An arginine on a target loop stood out at this site, because the starting minibinder engaged both its backbone and its charged side chain. The target was a DSBA-like thioredoxin domain from Iodobacter. All structures and binding outcomes here were computational predictions, not measurements.

Target sequence: MLHLLFDPLCGWCYGAAPALSALKANSRLQWQLHPTGLFSHPQAMNAEMASYFWSNDQRIAQMTGQEFSQAYKEQILADLDTPFDSSASTLAYYLISQAVPDQSVDVLHRVQQLRYAKGTQDTAAFIELTVEFGLDAEQFAQDFAAGWPKELRAITQKAQALMQENGLRGVPTLLLQKGEQLSVVPSALMYQDPQDLIDFVAKQHPLHS

Starting binder, 67 residues: MDVFEYLDENGHFDPFTRYELHKLIEKFADEYGVSDEDAEELMDIVDSPDFDPDELREKLKKVLKER

This is the structural model for those sequences.
Amino acid sequence: MLHLLFDPLCGWCYGAAPALSALKANSRLQWQLHPTGLFSHPQAMNAEMASYFWSNDQRIAQMTGQEFSQAYKEQILADLDTPFDSSASTLAYYLISQAVPDQSVDVLHRVQQLRYAKGTQDTAAFIELTVEFGLDAEQFAQDFAAGWPKELRAITQKAQALMQENGLRGVPTLLLQKGEQLSVVPSALMYQDPQDLIDFVAKQHPLHS
Amino acid sequence: MDVFEYLDENGHFDPFTRYELHKLIEKFADEYGVSDEDAEELMDIVDSPDFDPDELREKLKKVLKER
């Protein structure tokens, strides 16, 4: 079983999406995604921080080919009045993925694309995304407006406890579970040729021996 | 707060804590007369997808010892 610890506003998490998608398509292992809530609180932005984030995002783009659009730069990073807060994106991920658990990796990537490719974090965009997964727009809008349910809070608290107990210091973190044992997949494998990640996981989980 | 205290107080690292580390490393470099080349190396450790705070701590100690 594969475990992904993530936050929707983590640029490195978005940078990992091609390798993680390729691994999902080329492995029979089940996935469990763990929203950590690490950024799920309002933090003030300023121009210096926005410049730093953009510079780091350009390095991620160079390593992975992932799009960090002009729309994202102009509509998200340049908006210094809106706090950096993953609460809304985490809730949208949770509500959609709970209804389509086998598509959780795809749901995450699509939520990330709204921010980084489309340059939006609007509720309307999350509603459109819910409909693309075949879910009811009005039910999502009601559930989203209600805020984080206690179950989502418990999930993020457990994810952070898992990180603390295992000395895991950031996101994304990919863990490989074999029975009761967890091992950390080297993070660099998420940012190079996806075949390297696939081969690494295959060596740890040989097919049909 | 200096860079060593900051590393001790933070158990995980995100864009905000990495940004704060950049500011603290700039302050450290100014305070101890660290070369631009050494400061850039310290920043590269912070910006790595595999960022290890213990690696940064050890590199900071080496730079101080050489001063």

That arginine was the target's R169. Nearby, the binder's second helix lay against the target's F39, M49, Y52 and F53. Below, changed residues always belong to the binder, and the residues they touched belong to the target.

Round 1 tried P15E, Y19W and S48K. In helix 2, P15 had packed on F39 and F53, and Y19 on E48, M49 and Y52, with a hydrogen bond to E48; the loop residue S48 had grazed R59. The predicted effect on binding was neutral. E15 traded F39 for a hydrogen bond to the target's G11 backbone, and W19 kept the packing without the bond, so gains and losses may have cancelled.

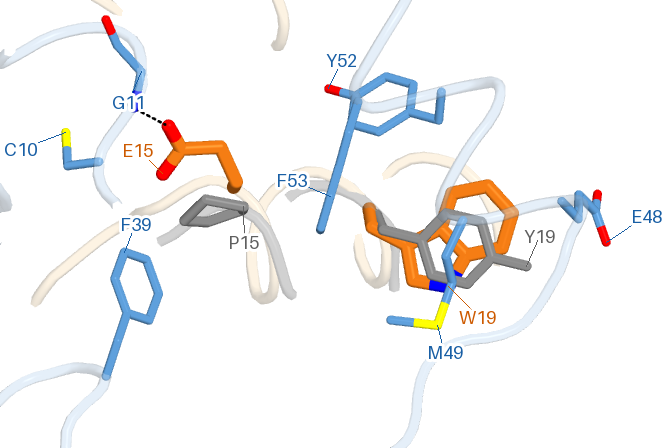
P15E and Y19W near the target's G11, F39, E48, M49, Y52 and F53, with old side chains gray, new ones orange and target residues blue. Each close-up shows one of several predicted models, with close polar atoms joined by dashes; only those that persist from model to model count as bonds in the text.

Round 2 made F13Q, D47I and D54M. The loop residue F13 had formed a backbone hydrogen bond with R169, D47 in helix 3 had bonded to Y52 and paired with R59, and D54 in helix 4 had paired with R169. The changes yielded a looser predicted binder. It could not be placed reliably, perhaps because the acids facing the arginines were gone.

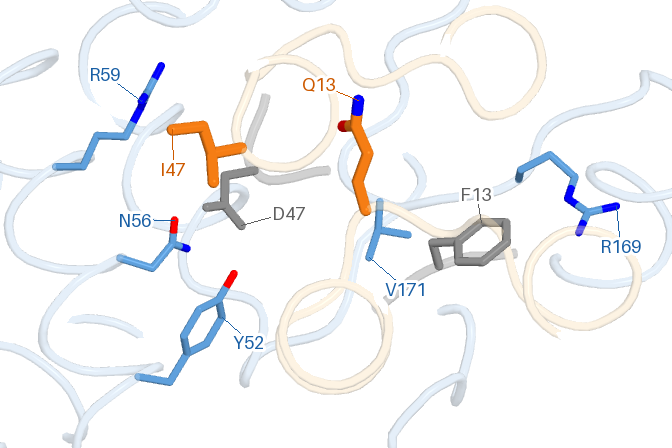
D47I and F13Q with the target's Y52, R59 and R169.

Round 3 combined D14K, F16L and D47T. The loop residue D14 had touched F39, F16 in helix 2 had covered Q43, M45, M49, F53 and F84, and D47 had held Y52 and R59. Predicted affinity weakened sharply. With no trustworthy model of the complex, the cause stayed open.

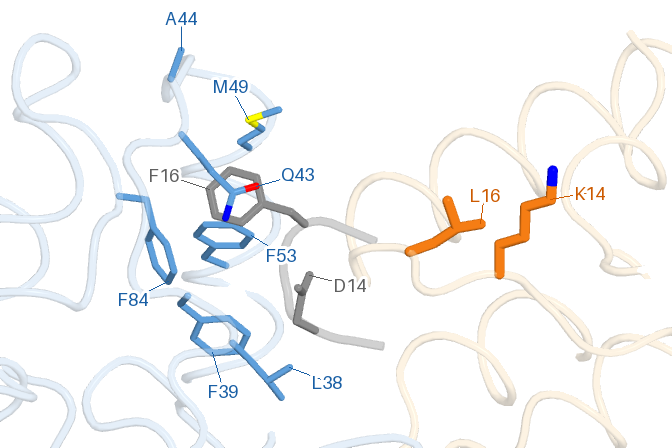
F16L and D14K, overlaid on the earlier pose, with the target's F39, Q43, M49, F53 and F84.

Round 4 introduced G11P, Y19F and A39E. The loop residue G11 had brushed R169, Y19 had bonded to E48, and A39 in helix 3 had no lasting contact. The set likely left complex formation unaffected. F19 still packed on E48, M49 and Y52, suggesting that the ring mattered more than the hydroxyl.

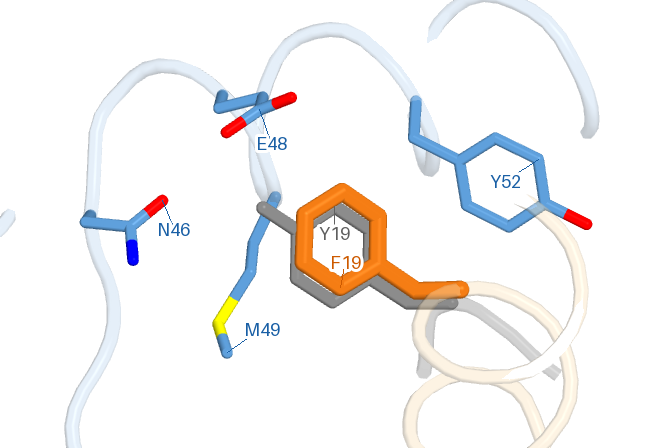
Y19F with the target's E48, M49 and Y52.

Round 5 tested H12F, R18N and H22N. The loop residue H12 had rested on L38 and R169; in helix 2, R18 had skimmed W12 and Y52, and H22 had packed on Y52. Applied to the starting design, the changes were predicted to favor binding, and all were carried forward. F12 additionally reached Q160, M163 and Q164, and N22 hydrogen-bonded to Y52. A larger nonpolar ring plausibly suited the leucine and methionine, though the new bond could also have helped.

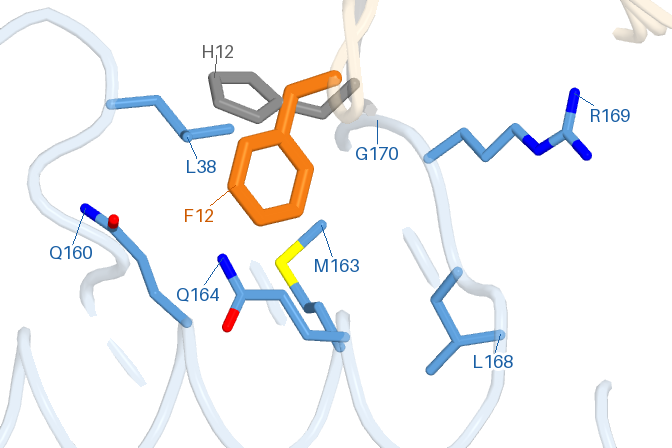
H12F with the target's L38, Q160, M163, Q164 and R169.

Round 6 brought F16Y, D47I and D54E. F16 had occupied the patch around M49 and F84, D47 had bonded to Y52, and D54 had paired with R169. The modelled effect on binding was detrimental. Y16 only grazed F53, I47 packed on Y52 and R59 without hydrogen bonding, and E54 lost the salt bridge. The added hydroxyl may have fitted poorly on that largely nonpolar patch.

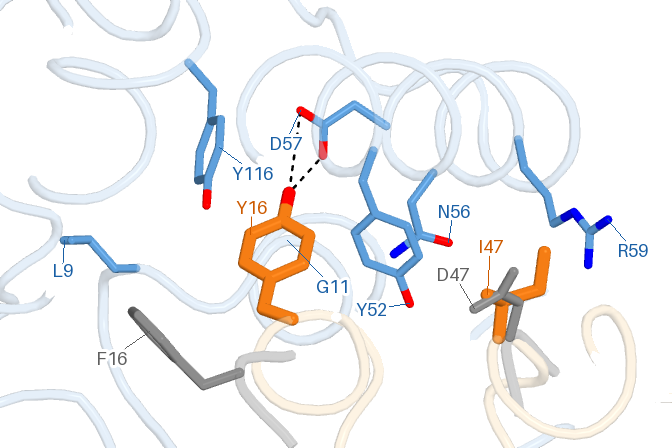
F16Y and D47I, with the old binder overlaid on the new pose, near the target's Y52, N56 and R59.

Round 7 tried F16M, D44N and P53A. F16 had lain on the same patch, D44 in helix 3 had brushed R59, and P53 in helix 4 had packed on R169. The result was a looser binder in the prediction. M16 lost M45 and A53 scarcely reached R169, so thinner packing may have been responsible.

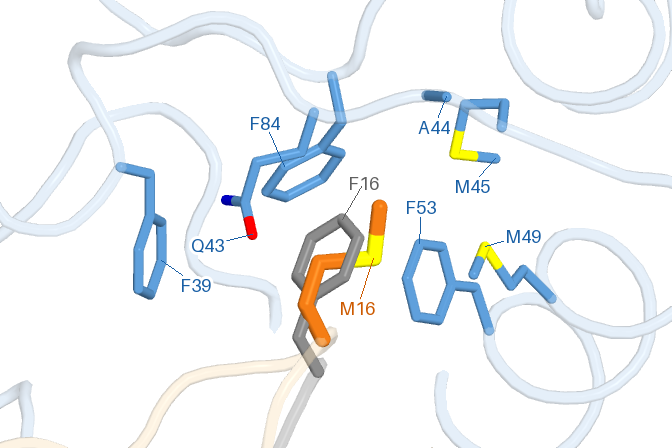
F16M with the target's Q43, M45, M49, F53 and F84.

Round 8 made F12E, Y19N and P49S. F12 had spanned L38 and M163, Y19 had covered M49 and Y52, and the loop residue P49 had sat on W12, M63 and Y191. Computed affinity fell steeply. No dependable pose emerged, probably because small or charged polar groups had replaced rings facing hydrophobic surfaces.

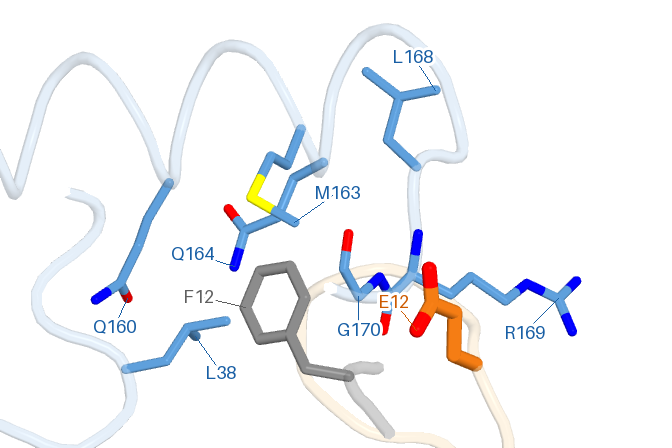
F12E, overlaid on the earlier pose, with the target's L38, M163 and R169.

Round 9 combined F16V, Y19F and D30E. F16 had reached M45 and F53 along with Q43, M49 and F84, Y19 had bonded to E48, and D30 in helix 2 had no steady partner. The set was predicted to favor complex formation strongly and became the best design so far. V16 kept Q43, M49 and F84, F19 kept its packing, and the binder's N18 and N22 now packed on Y52. Since Y19F had appeared in a neutral round, one inference was that compact valine let the helix settle closer, but no variant isolated it.

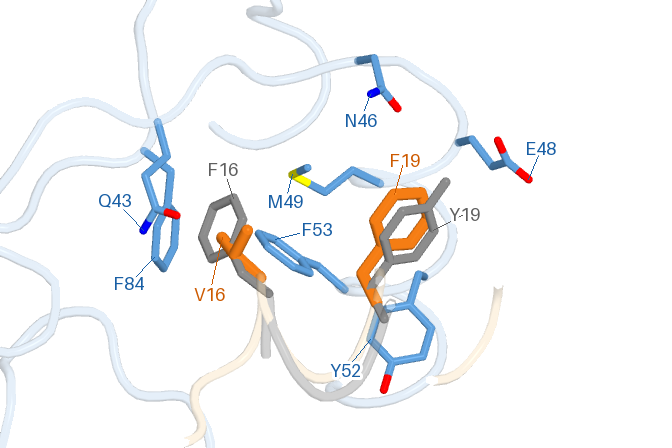
F16V and Y19F with the target's Q43, E48, M49, Y52 and F84.

Round 10 changed the loop with F12M, F13A and D14S. F12 had touched L38, Q160, M163, Q164 and R169, F13 had bonded to and packed on R169, and D14 had touched F39. Applied to the best design so far, this was binding-neutral in the model and was not kept. M12 retained L38, M163 and R169, and A13 retained the backbone bond. Apparently another nonpolar residue could serve at 12, and the ring at 13 was dispensable.

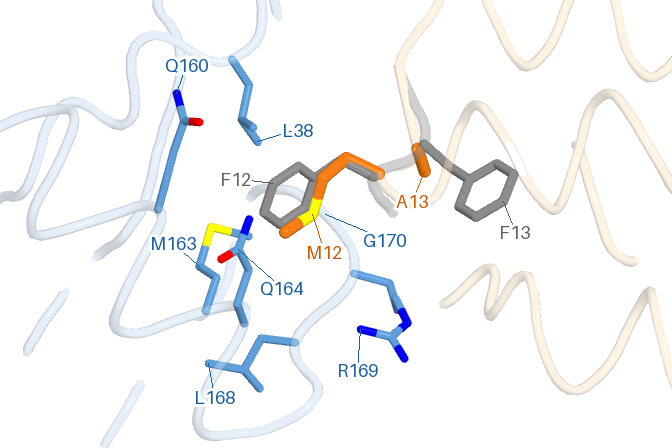
F12M and F13A with the target's L38, M163 and R169.

Round 11 tested V16I, F19L and P53S. V16 had packed on Q43, M49 and F84, F19 on E48, M49 and Y52, and P53 on R169. The predicted effect on binding was severely detrimental. The binder's position became uncertain; extra bulk at 16 or loss of the flat ring at 19 might have unseated the helix.

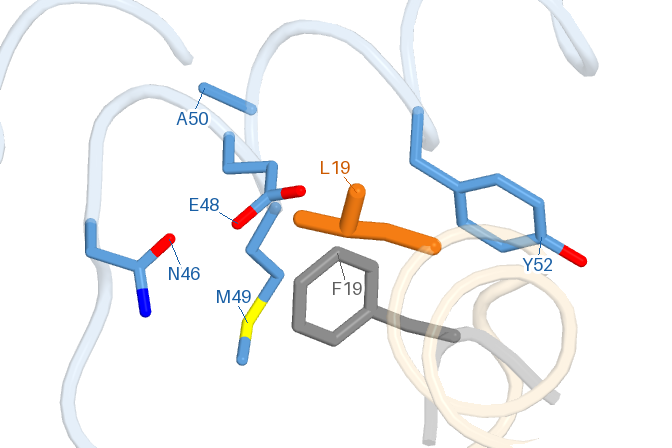
F19L, overlaid on the earlier pose, with the target's E48, M49 and Y52.

Round 12 introduced N10Y, D14N and D47F. The loop residue N10 had grazed R169, D14 had touched F39, and D47 had bonded to Y52. These yielded a far looser predicted binder. The pose shifted, Y10 and F47 found no steady partners, V16 left F84, and N22 lost its bond to Y52. A bulky ring unable to replace the aspartate's hydrogen bond may have contributed.

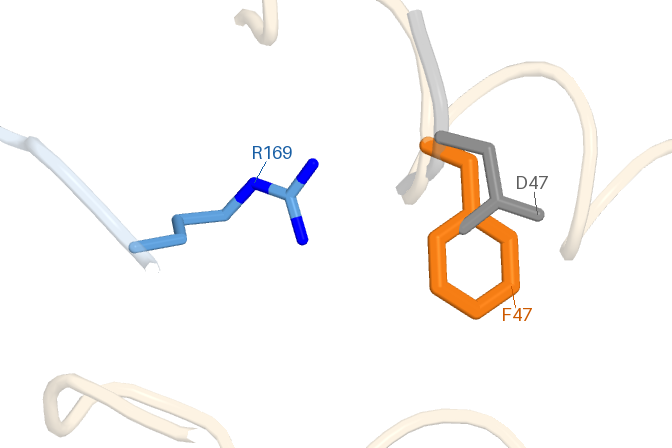
D47F, with the old binder overlaid on the new pose and the target's R169 drawn.

Round 13 tried V16T, D44E and P49A. V16 had met Q43, M49 and F84, D44 had skimmed R59, and P49 had rested on W12 and Y191. Expected affinity weakened greatly. E44 and A49 kept the same partners, while T16 hydrogen-bonded to Q43 and lost F84. Threonine resembles valine in shape, so its polarity was a plausible cause.

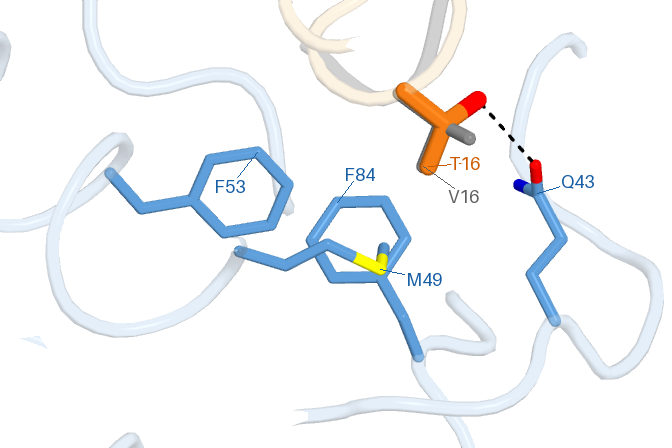
V16T with the target's Q43, M49, F53 and F84.

Round 14 made F12Q, N22V and P49M. F12 had extended from L38 to M163, N22 had bonded to Y52, and P49 had packed on W12 and Y191. The set likely disfavored complex formation. Q12 bonded to the L168 backbone but left Q160, M163 and Q164, and V22 lost its hydrogen bond. The binder's M49 added M63 and A188, seemingly too little to compensate.

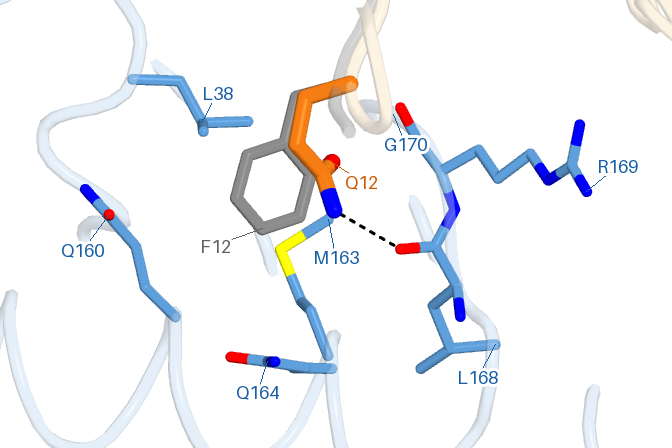
F12Q with the target's L38, M163, L168 and R169.

Round 15 combined G11P, D14G and M43K. G11 had barely reached R169, D14 had packed on F39, and M43 in helix 3 had no regular contact. Applied to the best design so far, they favored binding in the prediction and were all adopted. P11 made a backbone hydrogen bond to R169, while G14 hardly touched F39. Proline may have stiffened the loop, but it had formed no such bond in round 4, so the surrounding sequence probably mattered.

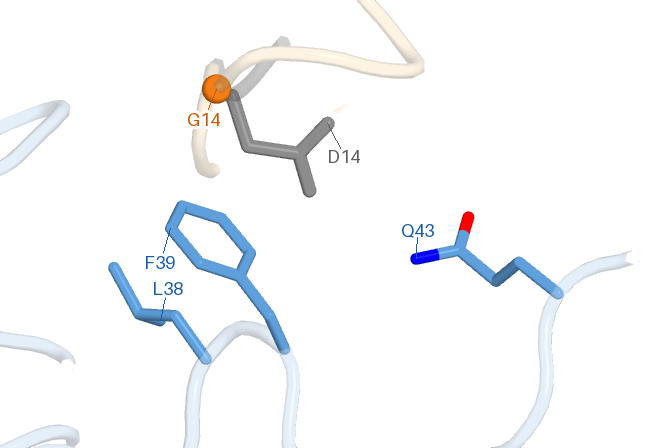
D14G with the target's L38, F39 and Q43.

Round 16 brought V16Q, F19K and N22V. V16 and F19 had flanked M49, and N22 had bonded to Y52. The computed effect on binding was strongly detrimental. No reliable arrangement was found, plausibly because polar side chains now faced the hydrophobic center of the site.

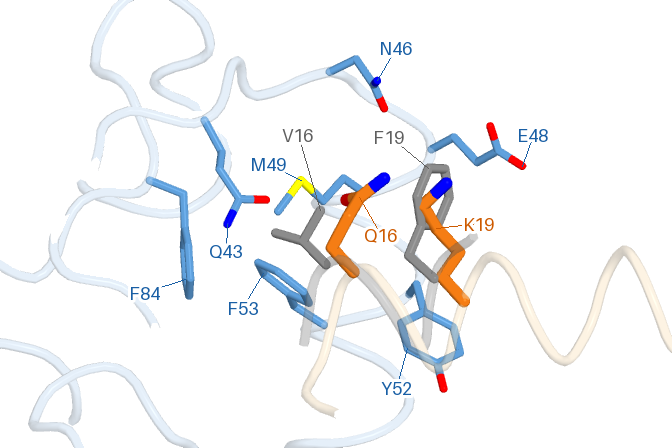
F19K and V16Q with the target's Q43, E48, M49, Y52 and F84.

Round 17 tested F12Y, V16L and N18Q. F12 had packed around M163, V16 on Q43, M49 and F84, and N18 on Y52. They yielded a much looser modelled binder. Y12 bonded to the Q160 backbone and lost Q164, L16 added F53, and Q18 stayed on Y52. These modest differences did not explain so large a drop.

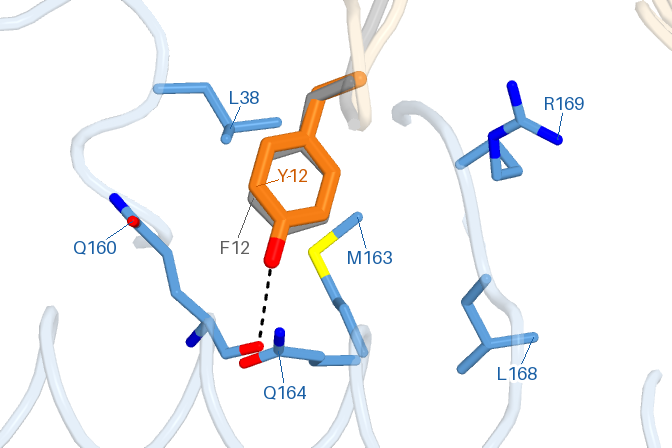
F12Y with the target's L38, Q160, M163 and Q164.

Round 18 tried F12R, P49E and D54N. F12 had covered L38 and M163, P49 had lain on W12 and Y191, and D54 had just brushed R169. Predicted affinity weakened. R12 kept only L38 and R169, E49 added M63, and N54 lost contact. Placing charges on nonpolar surfaces, including a positive one beside R169, probably hurt.

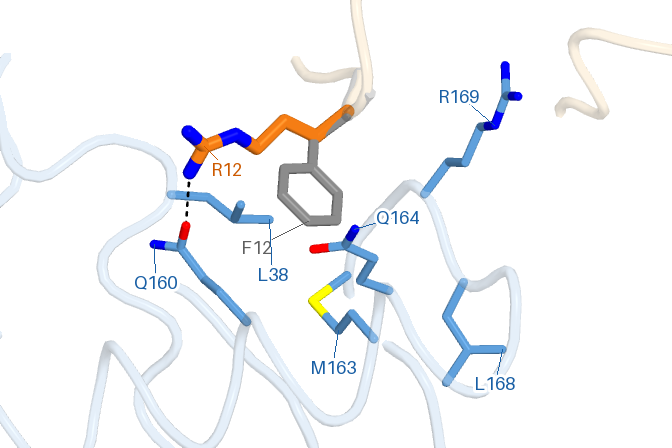
F12R with the target's L38, M163 and R169.

The overall best was the round 15 design, with a confidently modelled interface and far better predicted binding than the start. It carried G11P, H12F, D14G, F16V, R18N, Y19F, H22N, D30E and M43K.

Final sequence: MDVFEYLDENPFFGPVTNFELNKLIEKFAEEYGVSDEDAEELKDIVDSPDFDPDELREKLKKVLKER

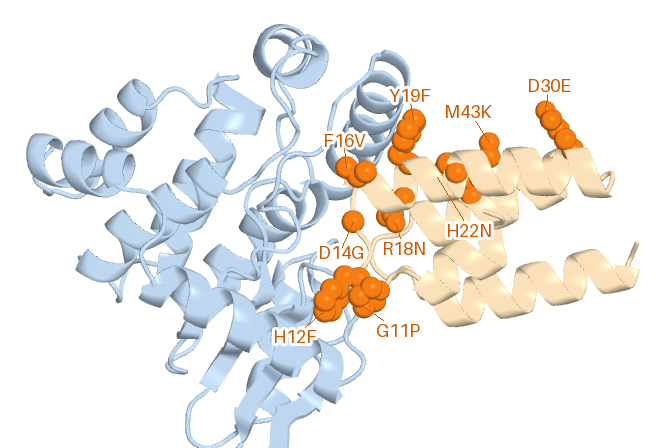
The final complex, with the target pale blue, the binder pale orange and the changed side chains as orange spheres.

Although changes were always tested in groups, the predictions favored a consistent pattern. Binder position 12 suited phenylalanine or methionine against the target's L38 and M163. Position 16 did best with compact, nonpolar valine against M49 and F84, and position 19 with an aromatic ring on E48, M49 and Y52. Around these, the favored design bonded to R169 through the backbone of residues 10, 11 and 13, and hydrogen-bonded to Y52 through N22 and D47. It paired K23 with the target's E48 and D47 with R59, and packed P15 on F39, F53 and F84, P49 on W12 and Y191, and P53 on R169. The predictions argued against polar or charged replacements at 12 and 16, larger side chains in place of V16, loss of the ring at 19, and removal of the aspartate at 47.